Side-chain swaps in a minibinder against a WbuC cupin protein

The target was the cupin fold metalloprotein WbuC (a cupin domain-containing protein) from Bacteroidales.

Target sequence, possibly a single domain of the protein: MLIDNKLLDEVAALARTSERLRMNRDMRNSTDDTSQRMLNALEIGTVLPIHRHPTTSETQLLLRGKIDVMFYDDHRREIERFHLDPRNGMYGVDIPAGTWHNLVVIEPAVIFEAKDGTYKPISPEDVL

Starting minibinder, 67 residues: TYLEKLFKEYGPGMESLEAFIEILKAFLKVKFGVNVPDSPEAQDRIIKEQMQNPAFKAIVDLLKDNL

Folding the sequences together gives this model.
């Protein structure tokens, strides 16, 4: 399957009609896949709590749009902000395991993301 | 039920509806101070009510995509 503007437009259209203002497209081979890979279409106004993945790292590559990705300490203090915009050569972010993070959508966006482990539902201790 | 519909939308990575409910109850207790009784009717009603709280809804939304 080609990842082209037609596919990105399809996922973005689903995100615009979603109550959470985002939509993923899962690329795993099965639910047991130790390599999570997906597209995520993100609309302005989607809300992402500060959270962490204790055992997996995450790479996000921005295919279109504009987002800020933020890292935090254990006290909700922003310690780093990355301004992602492919038109300016700012393509993505690599998030180490255990890093508190979230994002904000500046222009409607689609990212490709990968995690180096099997899906695990987030726990209360991993959301600030 | 409301929870079955919610699970179909938000829980495809989870082992069961029961596991999904227990995670939601844990978040409600730890982050919001809300205890959910074990009765299926109370679980369905209380979780549906709590989805009106934007902070809780944002956590439920996070379970689907784990950004």
């Amino acid at each position: 399957m080609l990842i082209d503007n037609k596919l990105l437009d399809e996922v973005a259209a689903l995100a615009r009609t979603s109550e959470r203002l985002r939509m993923n497209r899962d690329m795993r081979n099965s639910t047991d896949d130790t390599s999570q890979r997906m597209l995520n279409a993100l609309e302005i106004g989607t809300v992402l709590p500060i959270h962490r993945h204790p055992t997996t790292s995450e790479t996000q590559l921005l295919l279109r749009g504009k987002i800020d990705v933020m890292f935090y300490d254990d006290h909700r203090r922003e310690i780093e902000r990355f301004h992602l915009d492919p038109r300016n050569g700012m393509y993505g972010v690599d998030i180490p395991a255990g890093t508190w993070h979230n994002l904000v959508v500046i222009e409607p966006a689609v990212i490709f993301e990968a995690k180096d482990g099997t899906y695990k539902p987030i726990s209360p201790e991993d959301v600030l | 039920t409301y929870l079955e519909k919610l699970f179909k939308e938000y829980g495809p990575g989870m082992e069961s509806l029961e596991a999904f409910i227990e995670i939601l109850k844990a978040f409600l207790k730890v982050k919001f101070g809300v205890n959910v009784p074990d009765s299926p009717e109370a679980q369905d009603r209380i979780i549906k009510e709590q989805m009106q709280n934007p902070a809780f809804k944002a956590i439920v939304d996070l379970l689907k995509d784990n950004l």

All structures and all changes in binding described here came from prediction, not from measurement.

The first design carried L67F, and its predicted affinity was about the same as that of the starting sequence, which served as the reference. The binder's terminal Leu67 lay against target Arg22, Asn40 and Leu48. Phenylalanine also reached target Leu42 and Leu103, but the backbone hydrogen bond to target His101 disappeared, as did the one from binder Asn66 to target His53. Gains and losses may have cancelled, and the swap was not kept.

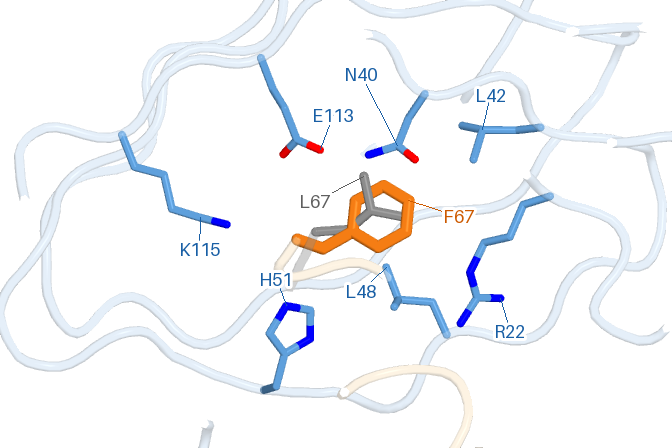
L67F, with the old side chain in gray, the new one in orange, and target residues including Arg22, Asn40, Leu42 and Leu48 in blue. The close-ups each come from a single predicted structure, whose polar contacts are dashed; the description keeps to bonds found in a majority of the models.

With A26Y/D65V, the modelled interaction got weaker. In the binder's second helix, Tyr26 still touched target Pro124 and added a hydrogen bond to target Glu125. In the fourth helix, Val65 met target Asn24 and Met38 but could not replace the salt bridges from Asp65 to target Arg20 and Arg22. Lost charge pairing was a plausible cause, though neither swap was tested alone. Both were dropped.

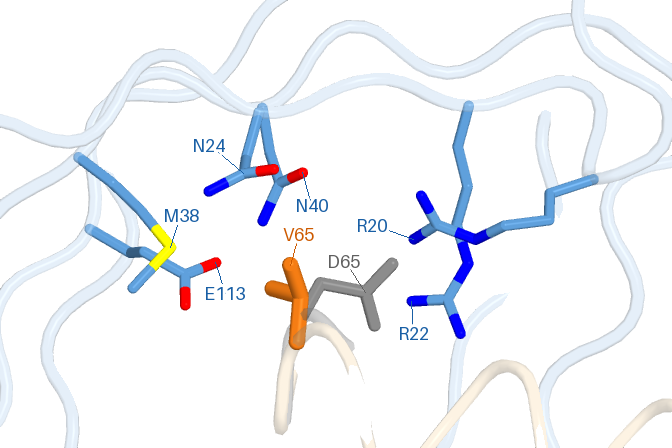
D65V beside target Arg20, Arg22, Asn24 and Met38.

The I23V/K31G design was less likely to bind, by the model, and was set aside. Both positions lay in the second helix. Valine preserved the contact of Ile23 with target Pro121, whereas glycine gave up the hydrogen bonds from Lys31 to the target backbone at Pro124 and Val127. This pointed to position 31, where glycine might also have loosened the helix, but the paired swaps left the cause open.

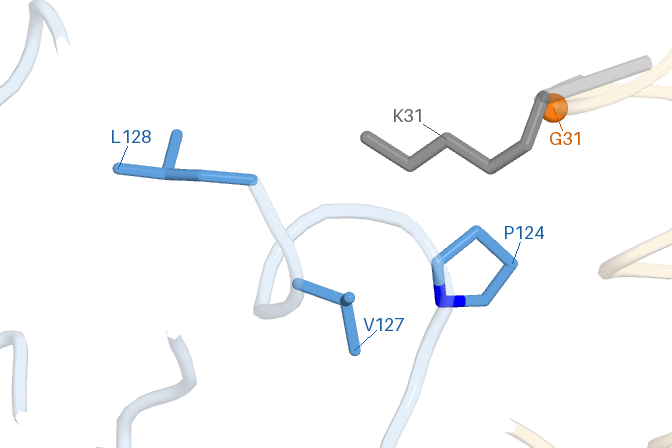
K31G near target Pro124, Val127 and Leu128.

Q43E was predicted to be harmless but no help, and the reference stood. Neither glutamine nor glutamate at this position in the binder's third helix made a lasting contact with the target, so the added charge presumably had little to act on.

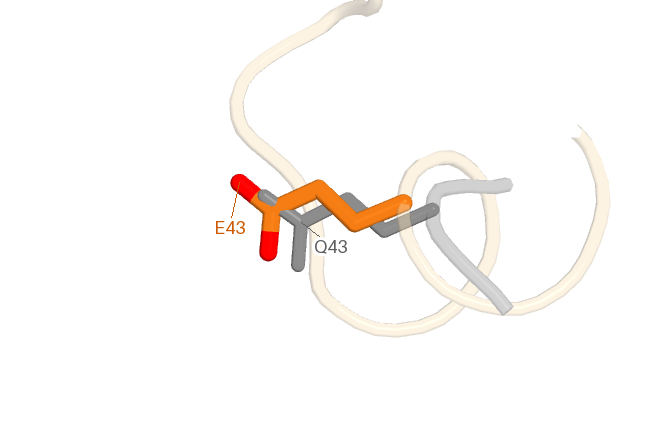
Q43E, with no target residue near enough to be drawn.

G13N increased predicted affinity. Gly13, in a binder loop, had only grazed target Tyr119. Asparagine rested against that ring and formed a hydrogen bond with target Arg28, whose guanidinium group is a natural donor to an amide oxygen. These additions apparently outweighed the loss of contacts from binder Ile23 to target Pro121 and from binder Asn66 to target His53. This design became the reference.

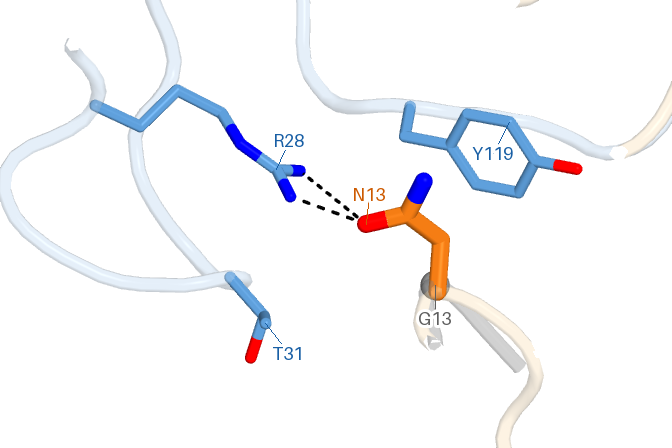
G13N with target Arg28, Thr31 and Tyr119.

D65Y/N66Y was predicted to be harmful and was not retained. Binder Tyr65 spread over target Asn24, Asp26, Arg28 and Met38, giving up the aspartate's salt bridges to target Arg20 and Arg22. In the terminal loop, Tyr66 stayed against target Tyr119 but lost the backbone hydrogen bond to target Lys115. Broader contact seemed a poor exchange for these polar links, although the blame could not be divided between the swaps.

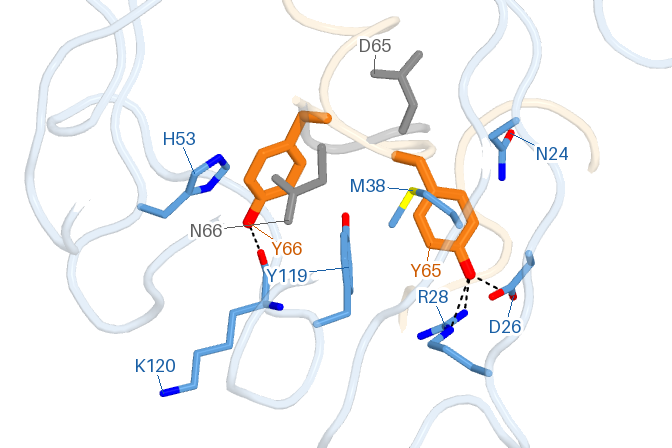
D65Y/N66Y among target Asn24, Asp26, Arg28, Met38 and Tyr119.

Predicted affinity decreased with K31R/I59A, leaving the reference unchanged. Binder Arg31 bonded to the target backbone at Val127 and Leu128, where lysine had used Pro124 and Val127, and it brought its positive charge close to target Arg76. In the fourth helix, Ala59 lost the isoleucine's faint contact with target Val127. Charge repulsion, the smaller side chain at 59, or both could have been responsible.

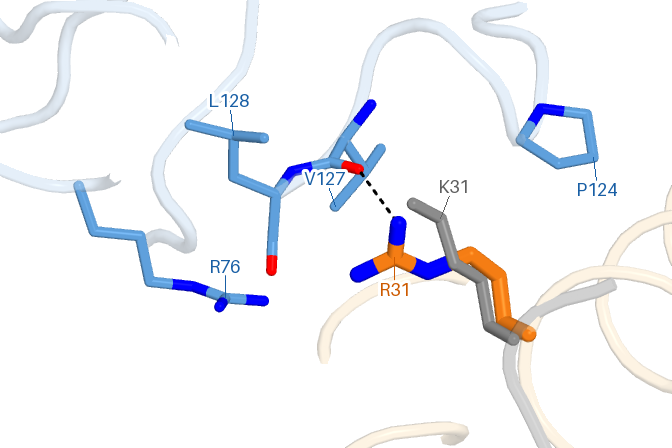
K31R with target Arg76, Pro124, Val127 and Leu128.

F27A/D65R made the modelled interaction much weaker, and the pair was discarded. From the second helix, Phe27 had covered target Ile122, Ser123, Pro124 and Val127, while alanine scarcely reached Pro124. Binder Arg65 reversed the charge that had paired with target Arg20 and Arg22, and made only glancing contacts. The large drop probably reflected the removal of a nonpolar patch and of salt bridges together, in unknown proportions.

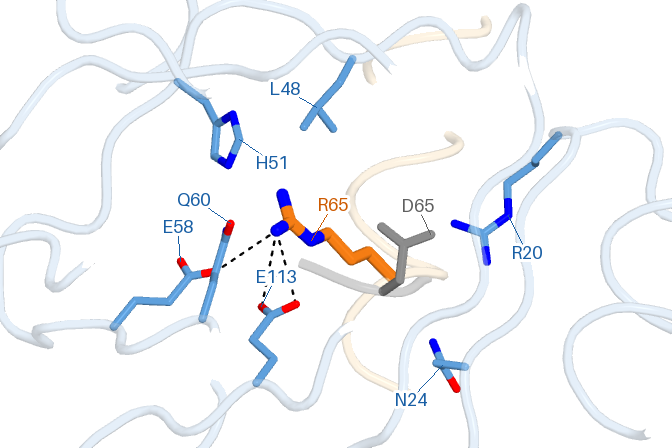
D65R amid target residues including Arg20, Asn24, His51 and Glu113.

The M14F/I23Y design was more likely to bind, by the model. In the binder loop, Phe14 lay against target Pro121 as methionine had. Binder Ile23 had been only marginally engaged in the reference, but tyrosine contacted target Pro121 and Ile122 and hydrogen-bonded to the backbone of the latter. Aromatic rings sit well against proline, which may explain the gain, though neither swap could be credited alone. Both entered the reference.

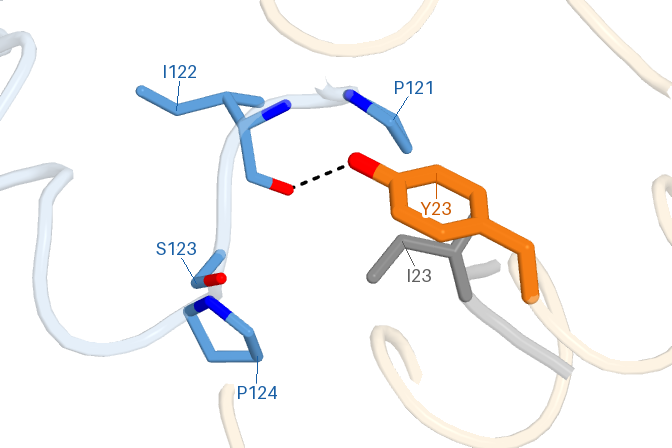
I23Y along target Pro121, Ile122, Ser123 and Pro124.

N13G/N35D lowered predicted affinity and was not adopted. Restoring glycine at binder position 13 removed the hydrogen bond to target Arg28 and the contact with target Tyr119. Position 35, in another binder loop, had no stable contact as either residue. Since G13N alone had been favorable, its reversal was the likelier cause.

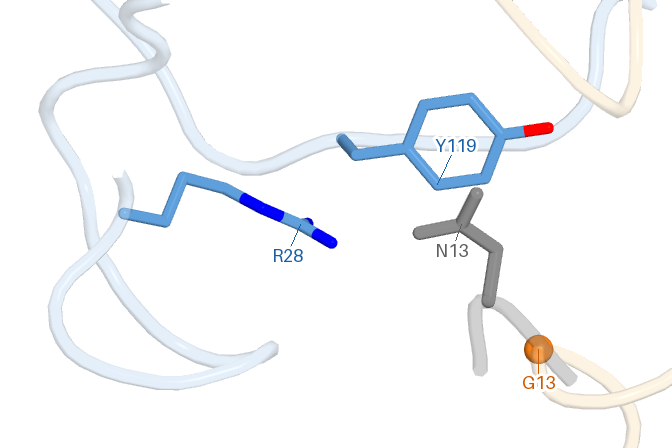
N13G beside target Arg28 and Tyr119.

With D61Y/K64A, the modelled interaction got stronger. In the fourth helix, Asp61 had touched target Arg20, and tyrosine extended that contact to target Glu19. Binder Lys64 had held a positive charge near the same arginine. Alanine removed that charge and bonded to target Asn24 through its backbone, in place of the lysine's side-chain bond. Relief of repulsion and wider contact could both have contributed, even though binder Asp65 lost its salt bridge to Arg20. The design became the new reference.

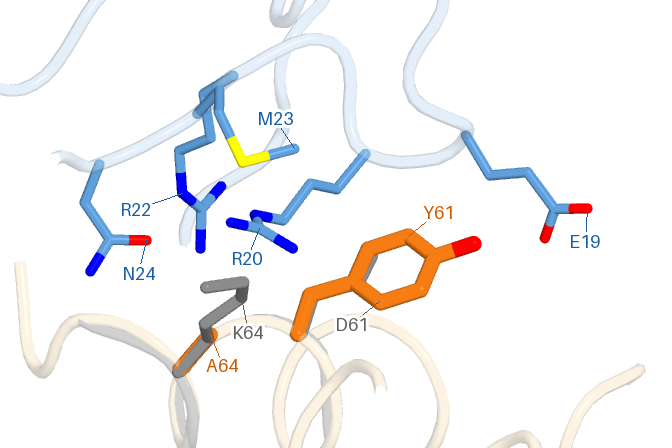
D61Y/K64A with target Glu19, Arg20, Arg22 and Asn24.

Y61Q left predicted affinity essentially unchanged. Glutamine stayed against target Arg20 and made a backbone hydrogen bond to target Arg22, while target Glu19 found a salt-bridge partner in binder Lys57. Other links were lost, including the salt bridge from binder Glu9 to Arg20. The aromatic ring therefore seemed dispensable, but the reference kept Tyr61.

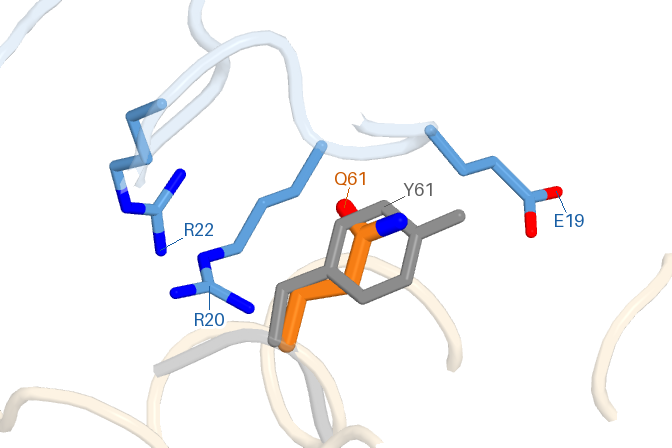
Y61Q near target Glu19, Arg20 and Arg22.

The N66G design was about as likely to bind as the reference, by the model. Glycine lost the asparagine's contact with target Tyr119 and its hydrogen bond to the backbone of target Lys120, yet preserved the backbone bonds to target His53 and Lys115. This suggested that the main chain mattered more than the side chain here. Asn66 stayed in the binder.

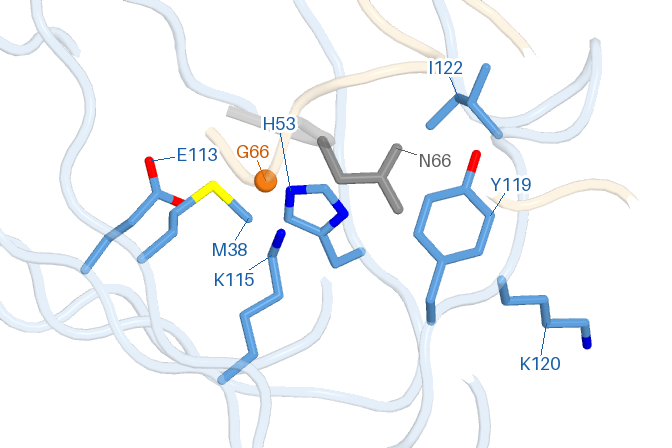
N66G among target His53, Lys115, Tyr119 and Lys120.

L63N sharply decreased predicted affinity and was rejected. Leu63, in the fourth helix, had rested on target Pro121 and made a backbone hydrogen bond to target Tyr119. Asparagine kept both and added hydrogen bonds to Tyr119 and the backbone of target Ile122, so its contacts did not explain the result. Possibly those bonds failed to repay the cost of taking an amide out of water and placing it in a site suited to leucine.

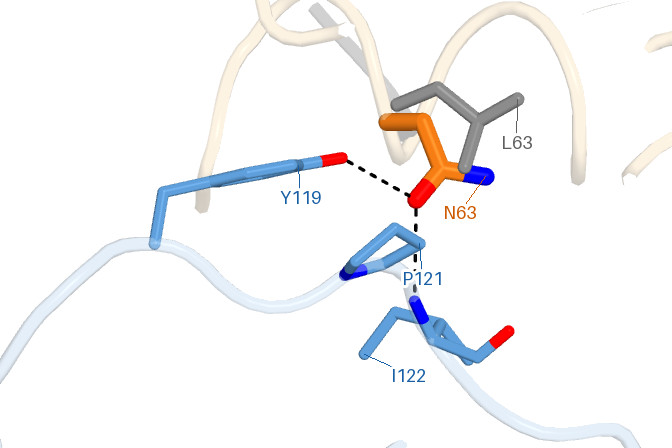
L63N with target Tyr119, Pro121 and Ile122.

Y23F/F27V was predicted to be very harmful, and the reference stood. Lacking the hydroxyl, binder Phe23 made no hydrogen bond to the backbone of target Ile122, and its contacts shifted from Pro121 to Ile122, Ser123 and Pro124. Phe27 had covered that same target stretch, but Val27 reached only Pro124. Both designs that shrank Phe27 had thus fared very poorly, which suggested a need for its ring, although each carried a second swap.

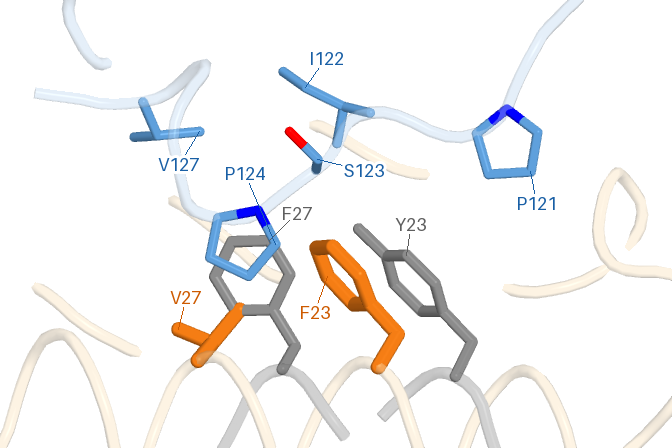
Y23F/F27V along target Pro121, Ile122, Ser123, Pro124 and Val127.

A64S made no appreciable difference to the modelled interaction and was not carried forward. Serine retained the backbone bond to target Asn24 and added side-chain hydrogen bonds to target Arg20 and Asn24. Meanwhile, binder Leu62 and Leu63 lost their respective contacts with target Ile122 and Pro121, which may have offset the polar gains.

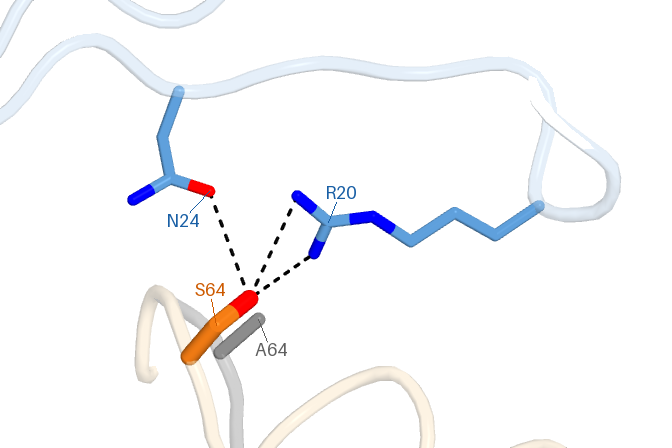
A64S beside target Arg20 and Asn24.

With L67I, predicted affinity held roughly level. Isoleucine kept the leucine's contacts with target Arg22, Leu48 and Leu103 and its backbone bond to target His101, and it also reached target Leu42, Ile111 and Glu113. As with phenylalanine earlier, the pocket appeared to accept another large nonpolar shape without rewarding the extra contact. The binder retained Leu67.

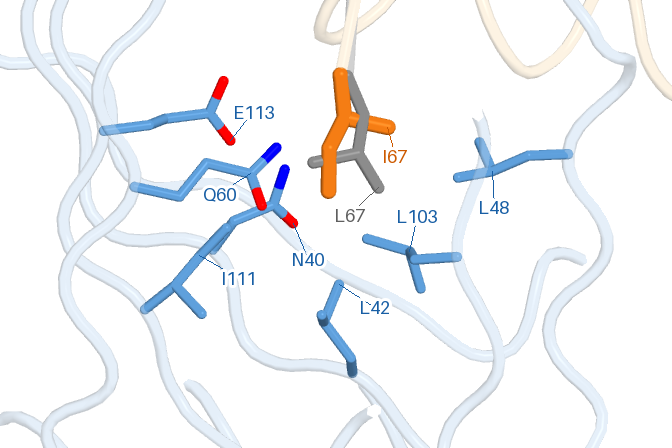
L67I among target Leu42, Leu48, Leu103, Ile111 and Glu113.

The L63K design was far less likely to bind, by the model, and was dropped. Lysine lost the leucine's backbone bond to target Tyr119 and merely brushed that residue, Pro121 and Ile122. Nearby, binder Asn66 lost its hold on target His53. With both a neutral polar residue and a charged one strongly disfavored, position 63 most likely required a nonpolar side chain.

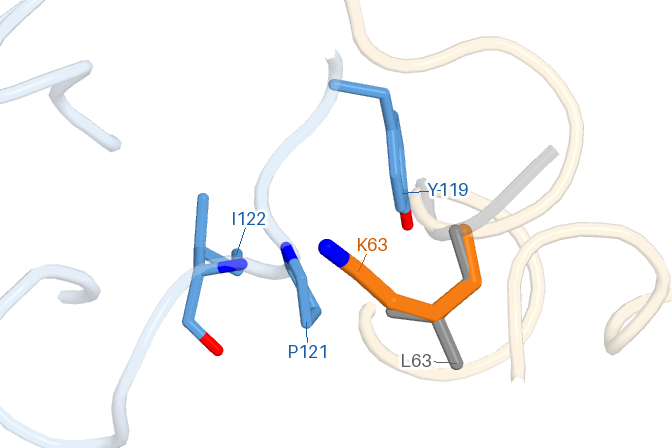
L63K with target Tyr119, Pro121 and Ile122.

Y10E was predicted to be neutral. In the binder's first helix, Tyr10 had leaned on target Arg20, and glutamate kept that contact while adding a salt bridge. However, the neighboring binder Glu9 lost its own salt bridge to that arginine. One acidic partner had seemingly replaced another, and the swap was not kept.

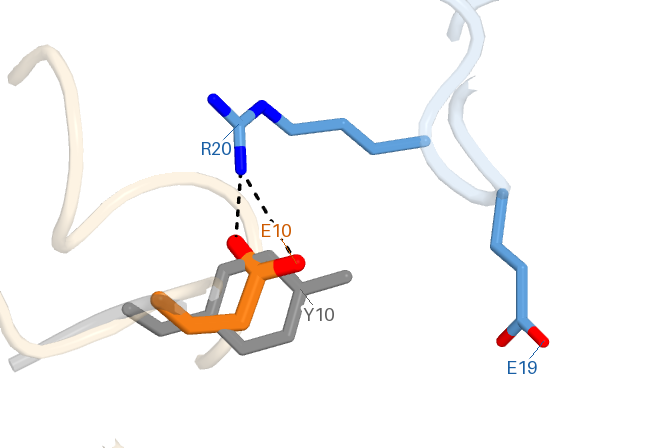
Y10E near target Glu19 and Arg20.

The best design overall carried G13N/M14F/I23Y/D61Y/K64A. By the model, it was far more likely to bind than the starting sequence, and its interface was predicted with confidence.

Its sequence: TYLEKLFKEYGPNFESLEAFIEYLKAFLKVKFGVNVPDSPEAQDRIIKEQMQNPAFKAIVYLLADNL

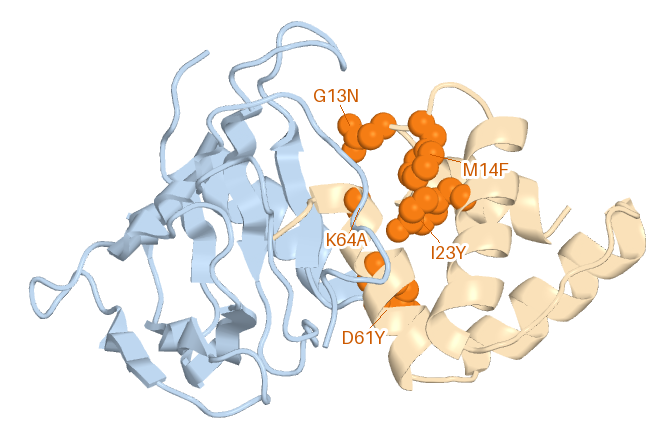
The whole final complex, with the target in pale blue, the binder in pale orange, and side chains that differ from the start as orange spheres.

The predictions favored a binder that covered the target loop from Tyr119 to Val127 with nonpolar and aromatic side chains while hydrogen-bonding to its backbone. The clearest evidence, from single swaps, supported leucine at binder position 63, against target Pro121, and asparagine at position 13, reaching target Arg28 and Tyr119. Paired swaps gave less direct support to binder Phe14, Tyr23 and Phe27 along the same loop, and to Lys31 as a donor to its backbone.

Near target Arg20 and Arg22, the predictions favored aspartate at binder position 65 and a small uncharged residue at 64, together with tyrosine or glutamine at 61, though these preferences also rested on paired swaps. The binder's tail bonded to target His53, His101 and Lys115 through its main chain, and it tolerated glycine at 66 and leucine, isoleucine or phenylalanine at 67. The changes to avoid, by the model, were above all a polar or charged residue at 63, and probably also a small residue at 27, loss of the acid at 65, replacement of Lys31, and a positive charge beside the target's arginines.